Interviewer: What is the target, and where does the binder sit?

Designer: It is the fructose-specific IIA component of a PTS system from Bacilli. The site combines helices, loops and a little strand, with hydrophobic side chains among charged ones. All structures and binding effects here come from prediction rather than measurement.

Interviewer: The target sequence is: MKISNLINEDRIIFDNRIQTKELLFEKVAEVLVKEGSITNTKKFIRDLYKREEETSTGIEAGFGIPHAKSKYVKEPLIVFVHSDIINDYFGLDDSPIECSFLIGVPKKATDVHLQILSELSRKLMDEKFREKLKNSKNKNEIITILSN

The starting minibinder, 93 residues long, is: MTREELFEKLYRLLKIVVDFFPGLAGVTDKQVDDKVDEVVDLVKDAPTTKESHDIAEYHLVRFILDKMGISQSNEDMDRLFGRFIQMFLFQLS

Modelled complex:
């Protein structure tokens, strides 16, 4: 599964007003419902919070991968968010999250979900990949980095 | 969950990790099979899902670090792989 096939320009968000997990989830859900990719914003956000309650999805060096299996997601999707420091979302290194890969998949898409998480986890272990994303200034740079 | 169902889920998890990490390219299907068989027996008596996942994480991370040639005392790699394994285990439960 190529993660570049699950993301497009409209699913890349630069917004330094996002400073809480709530604002992160609200902004992403707003984008997704507007494009018709999810059918219920509040219940999709509820599914994201339910997943977060099990174990934190923060990784390190300012990166997180919030994710959910949700019946309100039509097809597997990834949204990349380049935000400011999110004050209530931390990695294992206690760094606050500032770049997020938000993943939604349909309830019965467990194999696809594992493939997406595995590919992202592998890529995020690469410091050069993380630094390129953090230093990106626009959507075209993000698309280029994710296409490689 | 039956022993066979647990084995299939843990095998799929470890196989995905082996297939996606280049440092694990030398790990054979038999080695995955044997390790999963061991972990299934270690977790079968765990009283909670959390304890089951913690035991599985410990043993799978040790296997991964060993096969990658990474020191078992490397706290950063232990922590990172531990987080990824826990995330994958949650998806299987």
């Amino acid at each position: 599964m190529k993660i570049s096939n699950l993301i497009n320009e409209d699913r890349i968000i630069f917004d330094n007003r996002i400073q809480t997990k709530e604002l992160l989830f609200e902004k992403v859900a707003e984008v997704l419902v507007k494009e018709g990719s999810i059918t219920n914003t509040k219940k999709f956000i509820r599914d994201l919070y339910k997943r977060e309650e099990e174990t934190s999805t923060g990784i390190e060096a300012g990166f997180g991968i919030p994710h959910a299996k949700s019946k309100y997601v039509k097809e597997p999707l990834i949204v990349f968010v380049h935000s400011d420091i999110i004050n209530d979302y931390f990695g294992l290194d206690d760094s606050p999250i500032e770049c997020s890969f938000l993943i939604g998949v349909p309830k019965k898409a467990t194999d696809v979900h594992l493939q997406i998480l595995s590919e992202l986890s592998r890529k995020l272990m690469d410091e050069k990949f993380r630094e390129k994303l953090k230093n990106s200034k626009n959507k075209n740079e993000i698309i280029t980095i994710l296409s490689n | 969950m039956t022993r066979e169902e647990l084995f299939e889920k843990l095998y799929r998890l470890l196989k995905i990790v082996v297939d996606f990490f280049p440092g694990l390219a030398g790990v054979t299907d038999k080695q995955v099979d044997d390790k999963v068989d061991e972990v299934v027996d270690l977790v079968k008596d765990a009283p909670t899902t959390k304890e089951s996942h913690d035991i599985a994480e410990y043993h799978l991370v040790r296997f991964i670090l060993d096969k990658m040639g990474i020191s078992q005392s490397n706290e950063d790699m232990d922590r990172l792989f531990g987080r990824f394994i826990q995330m994958f285990l949650f998806q299987l439960s």

How do they meet?

Designer: Mostly through binder helix 4, where L80, F81, F84, M87 and F88 cover a patch including target I59, L114, L117 and M125. Helix 1 and the following loop add R12, I16, F20 and F21. Each mutant is built on the best design so far, the incumbent, and compared with it.

Interviewer: Is F88->Y an upgrade over the incumbent?

Designer: No, it's a predicted downgrade. Binder F88 lies against target L114, L117 and S118. Tyrosine adds a hydroxyl that may be costly to bury there, though the mutant has no reliable pose to confirm that.

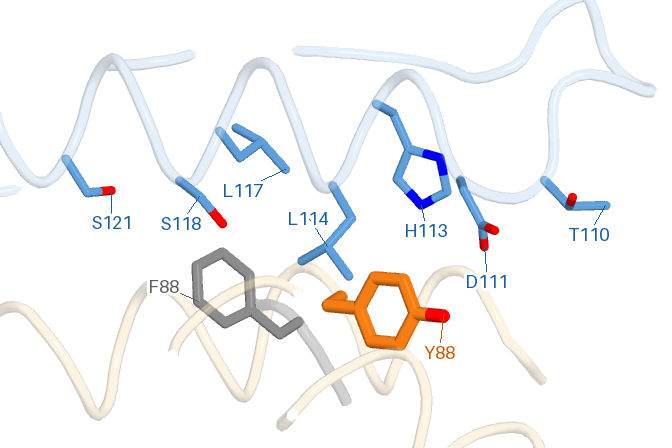
F88->Y near target L114, L117 and S118, with the old side chain gray, the new one orange and target residues blue. In every panel, a dashed line is a polar contact in that particular model; the text follows the consensus of the predictions, so the two can differ.

Interviewer: Give me a call on F84->P: keep, cut, or indifferent?

Designer: Cut; predicted binding worsens. Binder F84 rests on target I59, S121 and M125, and the mutant cannot be placed with confidence. Proline removes the ring and a backbone hydrogen-bond donor, probably distorting helix 4.

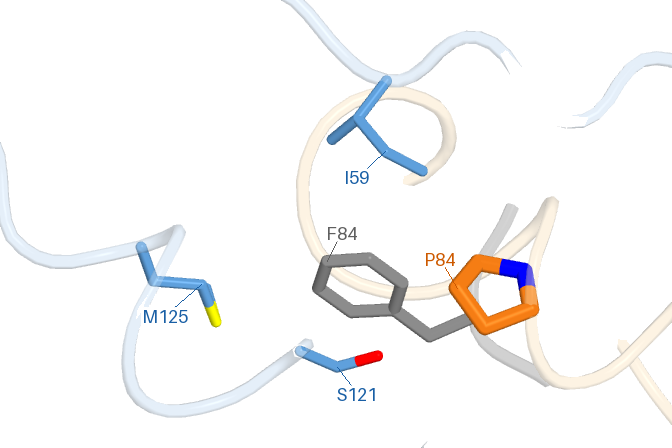
F84->P, laid onto the earlier design's pose, with target I59, S121 and M125.

Interviewer: Would ordering F81->I give me a better binder?

Designer: No, a worse one is expected. Binder F81 touches target M125, while the mutant's docking is uncertain. The shorter isoleucine may not fill the ring's space.

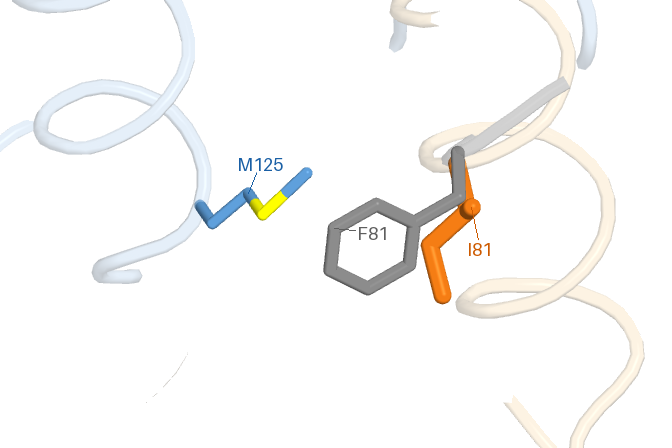
F81->I beside target M125.

Interviewer: What consequence does F90->M have for binding?

Designer: Modelled binding becomes weaker. Binder F90 leans on target R51 and E54. Flexible methionine might settle less well against them, but without a dependable pose that is conjecture.

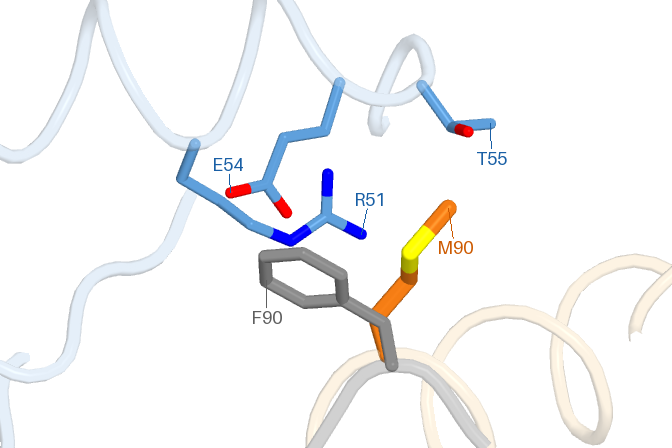
F90->M with target R51, E54 and T55.

Interviewer: Is F84->Q an upgrade?

Designer: No, it's a computed downgrade, with no trustworthy placement. A polar amide probably suits target I59 and M125 less well than the binder's hydrophobic ring. The starting design remains the incumbent.

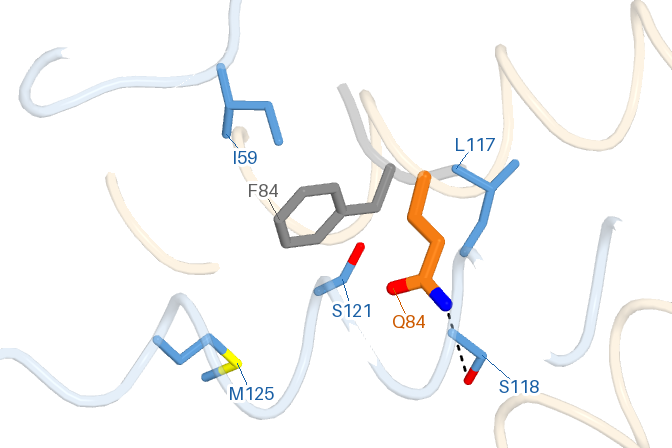
F84->Q with target I59, S121 and M125.

Interviewer: Keep, cut, or indifferent on binder L92->I?

Designer: Keep; predicted binding improves. Near the end of helix 4, leucine only grazes target L114, whereas isoleucine packs against it, perhaps because it branches closer to the backbone. Binder M87 also gains contact with target H67, while binder L80 loses target E60.

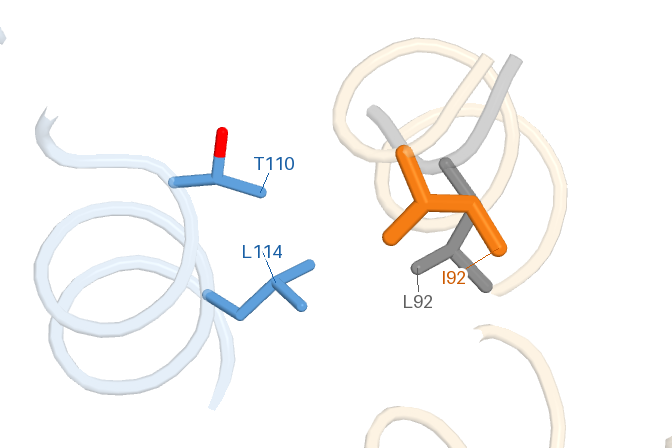
Binder L92->I with target T110 and L114.

Interviewer: Would ordering F84->L give me a better binder than I have now?

Designer: No, the prediction is a worse one, with no convincing pose. Leucine is still hydrophobic, but in this setting it may not span target I59, S121 and M125 as the ring does.

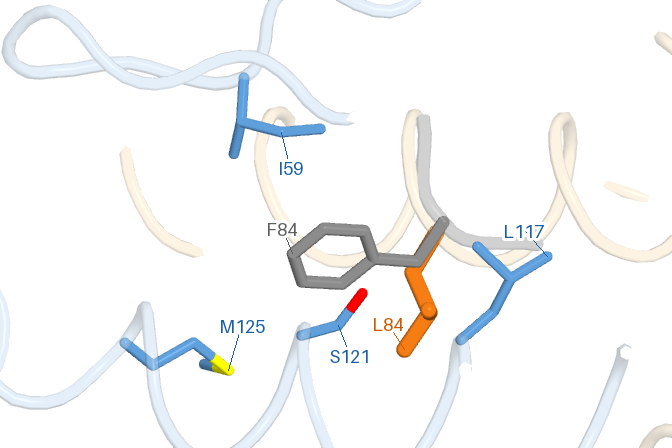
F84->L with target I59, L117, S121 and M125.

Interviewer: What does F90->I do to binding?

Designer: Computed binding becomes stronger, so the change stays. Isoleucine retains the contacts with target R51 and E54 and adds T55. A compact, branched side chain may fit well against the carbon portions of these polar residues.

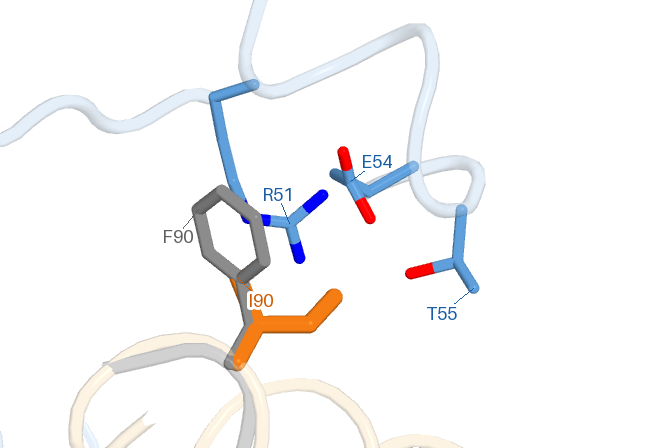
F90->I with target R51, E54 and T55.

Interviewer: Is D76->R an upgrade over the incumbent?

Designer: Yes, a large predicted upgrade, and it carries forward. On binder helix 4, aspartate makes no lasting target contact, whereas arginine forms a salt bridge with target E60. The longer reach and reversed charge plausibly explain the gain, despite the positive target R130 nearby.

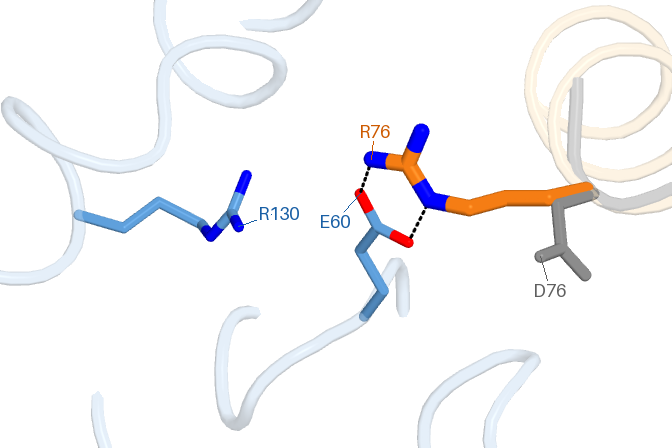
D76->R with target E60 and R130.

Interviewer: What's your call on F84->L in this incumbent?

Designer: Cut; modelled binding worsens. Leucine keeps target S121 but loses I59 and M125, suggesting that it underfills the patch. Elsewhere, binder M87 gains target T57, but binder F21 loses target S121 and binder Q91 loses target L117.

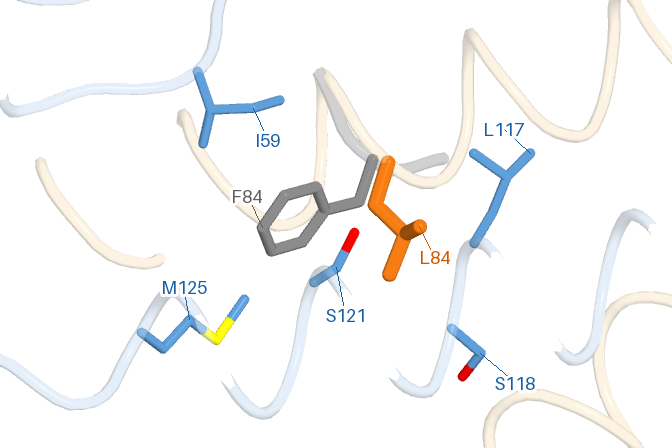
F84->L with target I59, L117, S118, S121 and M125.

Interviewer: Would ordering F20->T give me a better binder?

Designer: Yes, a better one is expected, and it becomes the incumbent. On binder helix 1, phenylalanine lies across target Q115, S118 and E119, with a backbone hydrogen bond to R122. Threonine touches target S118 and R122 and hydrogen-bonds to S118. A small hydroxyl-bearing side chain seems to suit this polar stretch.

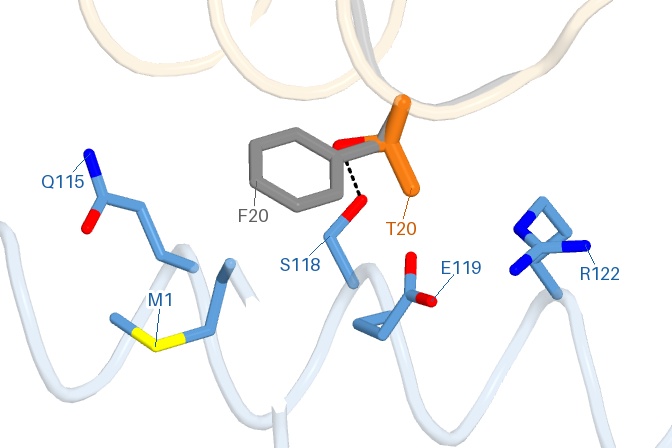
F20->T with target Q115, S118, E119 and R122.

Interviewer: What consequence does R12->K have?

Designer: Essentially none; predicted binding is about the same. From binder helix 1, either side chain touches target D111 and forms a salt bridge with it, so the charge may matter more than its carrier. R12 stays.

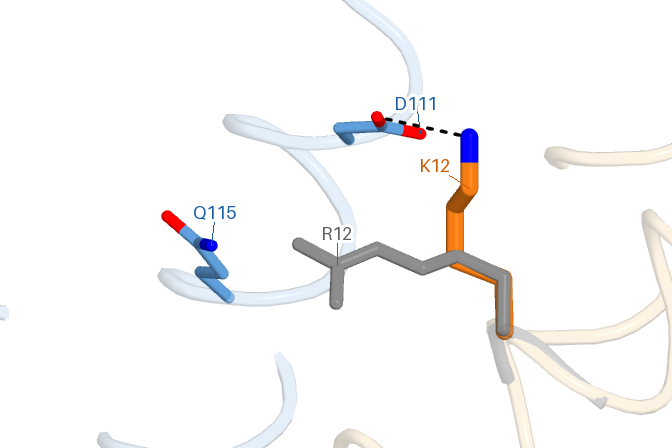
R12->K with target D111 and Q115.

Interviewer: Is R76->I an upgrade?

Designer: No, it's a computed downgrade. Isoleucine merely brushes target E60 and cannot replace arginine's salt bridge. Binder R79 pairs with target E60 instead, apparently without making up the difference, while binder M77 loses target M125 and binder R83 loses its packing against target S56. R76 stays.

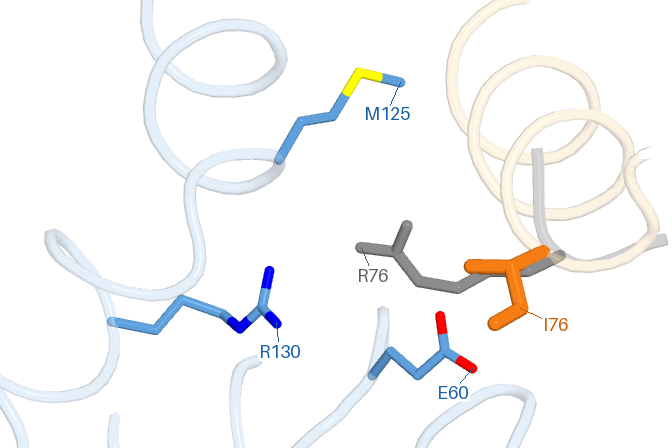
R76->I with target E60, M125 and R130.

Interviewer: Give me a call on I90->V.

Designer: Indifferent; predicted binding is flat. The smaller valine holds on to target R51 and E54 and gives up T55 at no evident cost. The incumbent keeps I90.

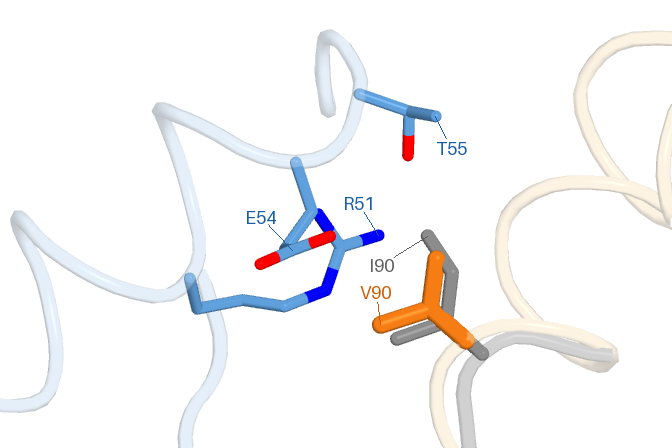
I90->V with target R51, E54 and T55.

Interviewer: Would ordering I90->L give me a better binder?

Designer: No, an equivalent one is expected, so I90 stays. Leucine also meets target R51 and E54 without T55. That makes the T55 contact an unlikely explanation for isoleucine's advantage over phenylalanine. What the three comparable side chains share is a branched aliphatic shape.

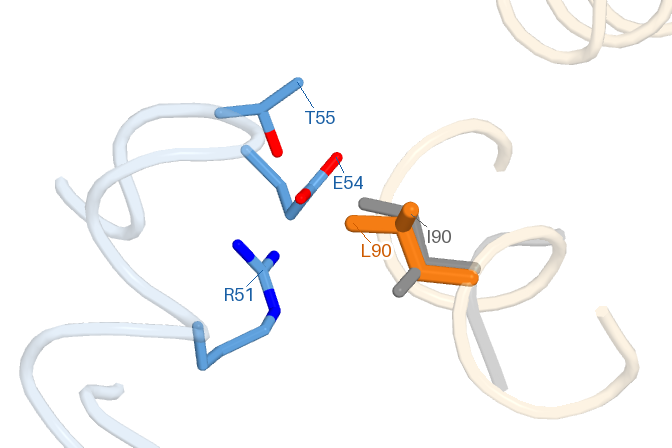
I90->L with target R51, E54 and T55.

Interviewer: What consequence does F84->L + F88->M have for binding?

Designer: Modelled binding becomes stronger, and both changes carry forward. Binder position 84 trades target I59 and M125 for L117 and S118, keeping S121. Binder position 88 releases target L117 and S118, keeping L114. The positions are a helical turn apart, so methionine may leave room for leucine to shift.

Elsewhere, binder R76 gains a hydrogen bond to the backbone of target M125, and binder M87 reaches target L117. Binder R12, F21 and M77 lose packing against target D111, S121 and M125, respectively. Neither change can take the credit, since neither appears alone on this incumbent.

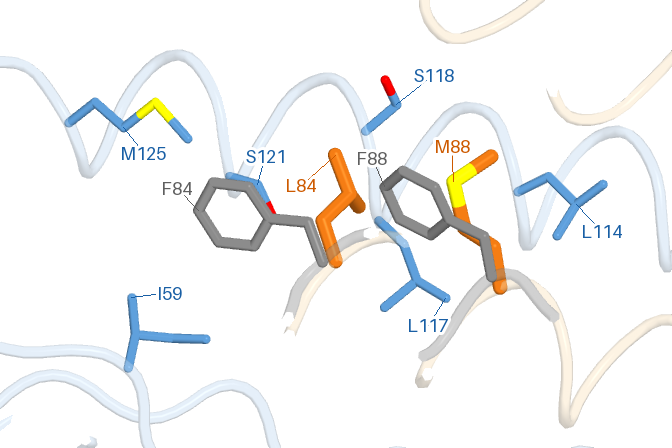
F84->L + F88->M with target I59, L114, L117, S118, S121 and M125.

Interviewer: Is P22->D an upgrade over the incumbent?

Designer: No, it's a predicted sideways move. In the binder loop after helix 1, proline only skims target R122, and aspartate finds no steady partner. Binder Q86 gains packing and a hydrogen bond with target T55, without evident benefit. P22 stays.

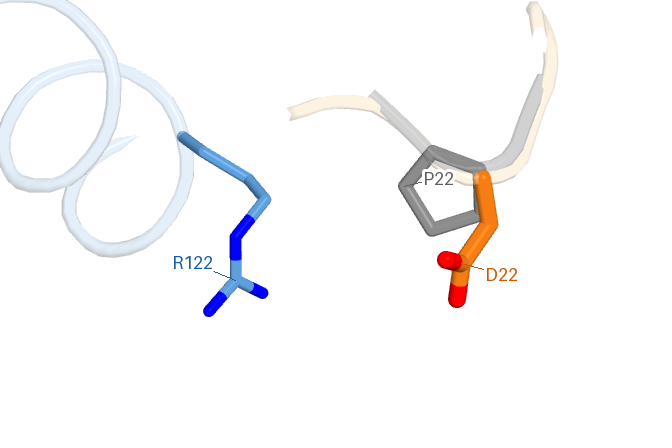
P22->D beside target R122.

Interviewer: Which design comes out best overall?

Designer: The one carrying F20->T + D76->R + F84->L + F88->M + F90->I + L92->I, which is predicted to bind far better than the start and has a confidently modelled interface. Its sequence is: MTREELFEKLYRLLKIVVDTFPGLAGVTDKQVDDKVDEVVDLVKDAPTTKESHDIAEYHLVRFILDKMGISQSNERMDRLFGRLIQMMLIQIS

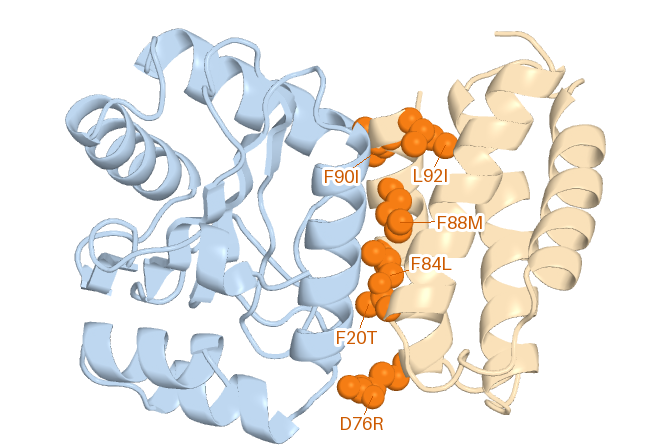
The whole final complex, with the target pale blue, the binder pale orange and side chains that differ from the start as orange spheres.

Interviewer: So what does this target want from a binder?

Designer: The predictions favor a hydrophobic helix face bordered by matched polar groups. Binder L80 and F81 cover target M125, helped by binder F21. Binder L84 and M87 meet target L117, and binder M88 and I92 meet target L114. At binder position 90, isoleucine, valine and leucine serve about equally.

Around that face, they favor arginine at binder position 76 for target E60, threonine at 20 for target S118, and either arginine or lysine at 12 for target D111. Binder R83 hydrogen-bonds to the backbone of target S56 and G58, and binder Q91 to target H113, though no mutant tests either.

They disfavor aspartate or isoleucine at binder position 76, and leucine at 84 while F88 remains. In the starting design, they also disfavor proline or glutamine at 84, isoleucine at 81, tyrosine at 88 and methionine at 90. Neighboring positions are best judged together, since a change that weakens predicted binding alone can belong to a pair that strengthens it.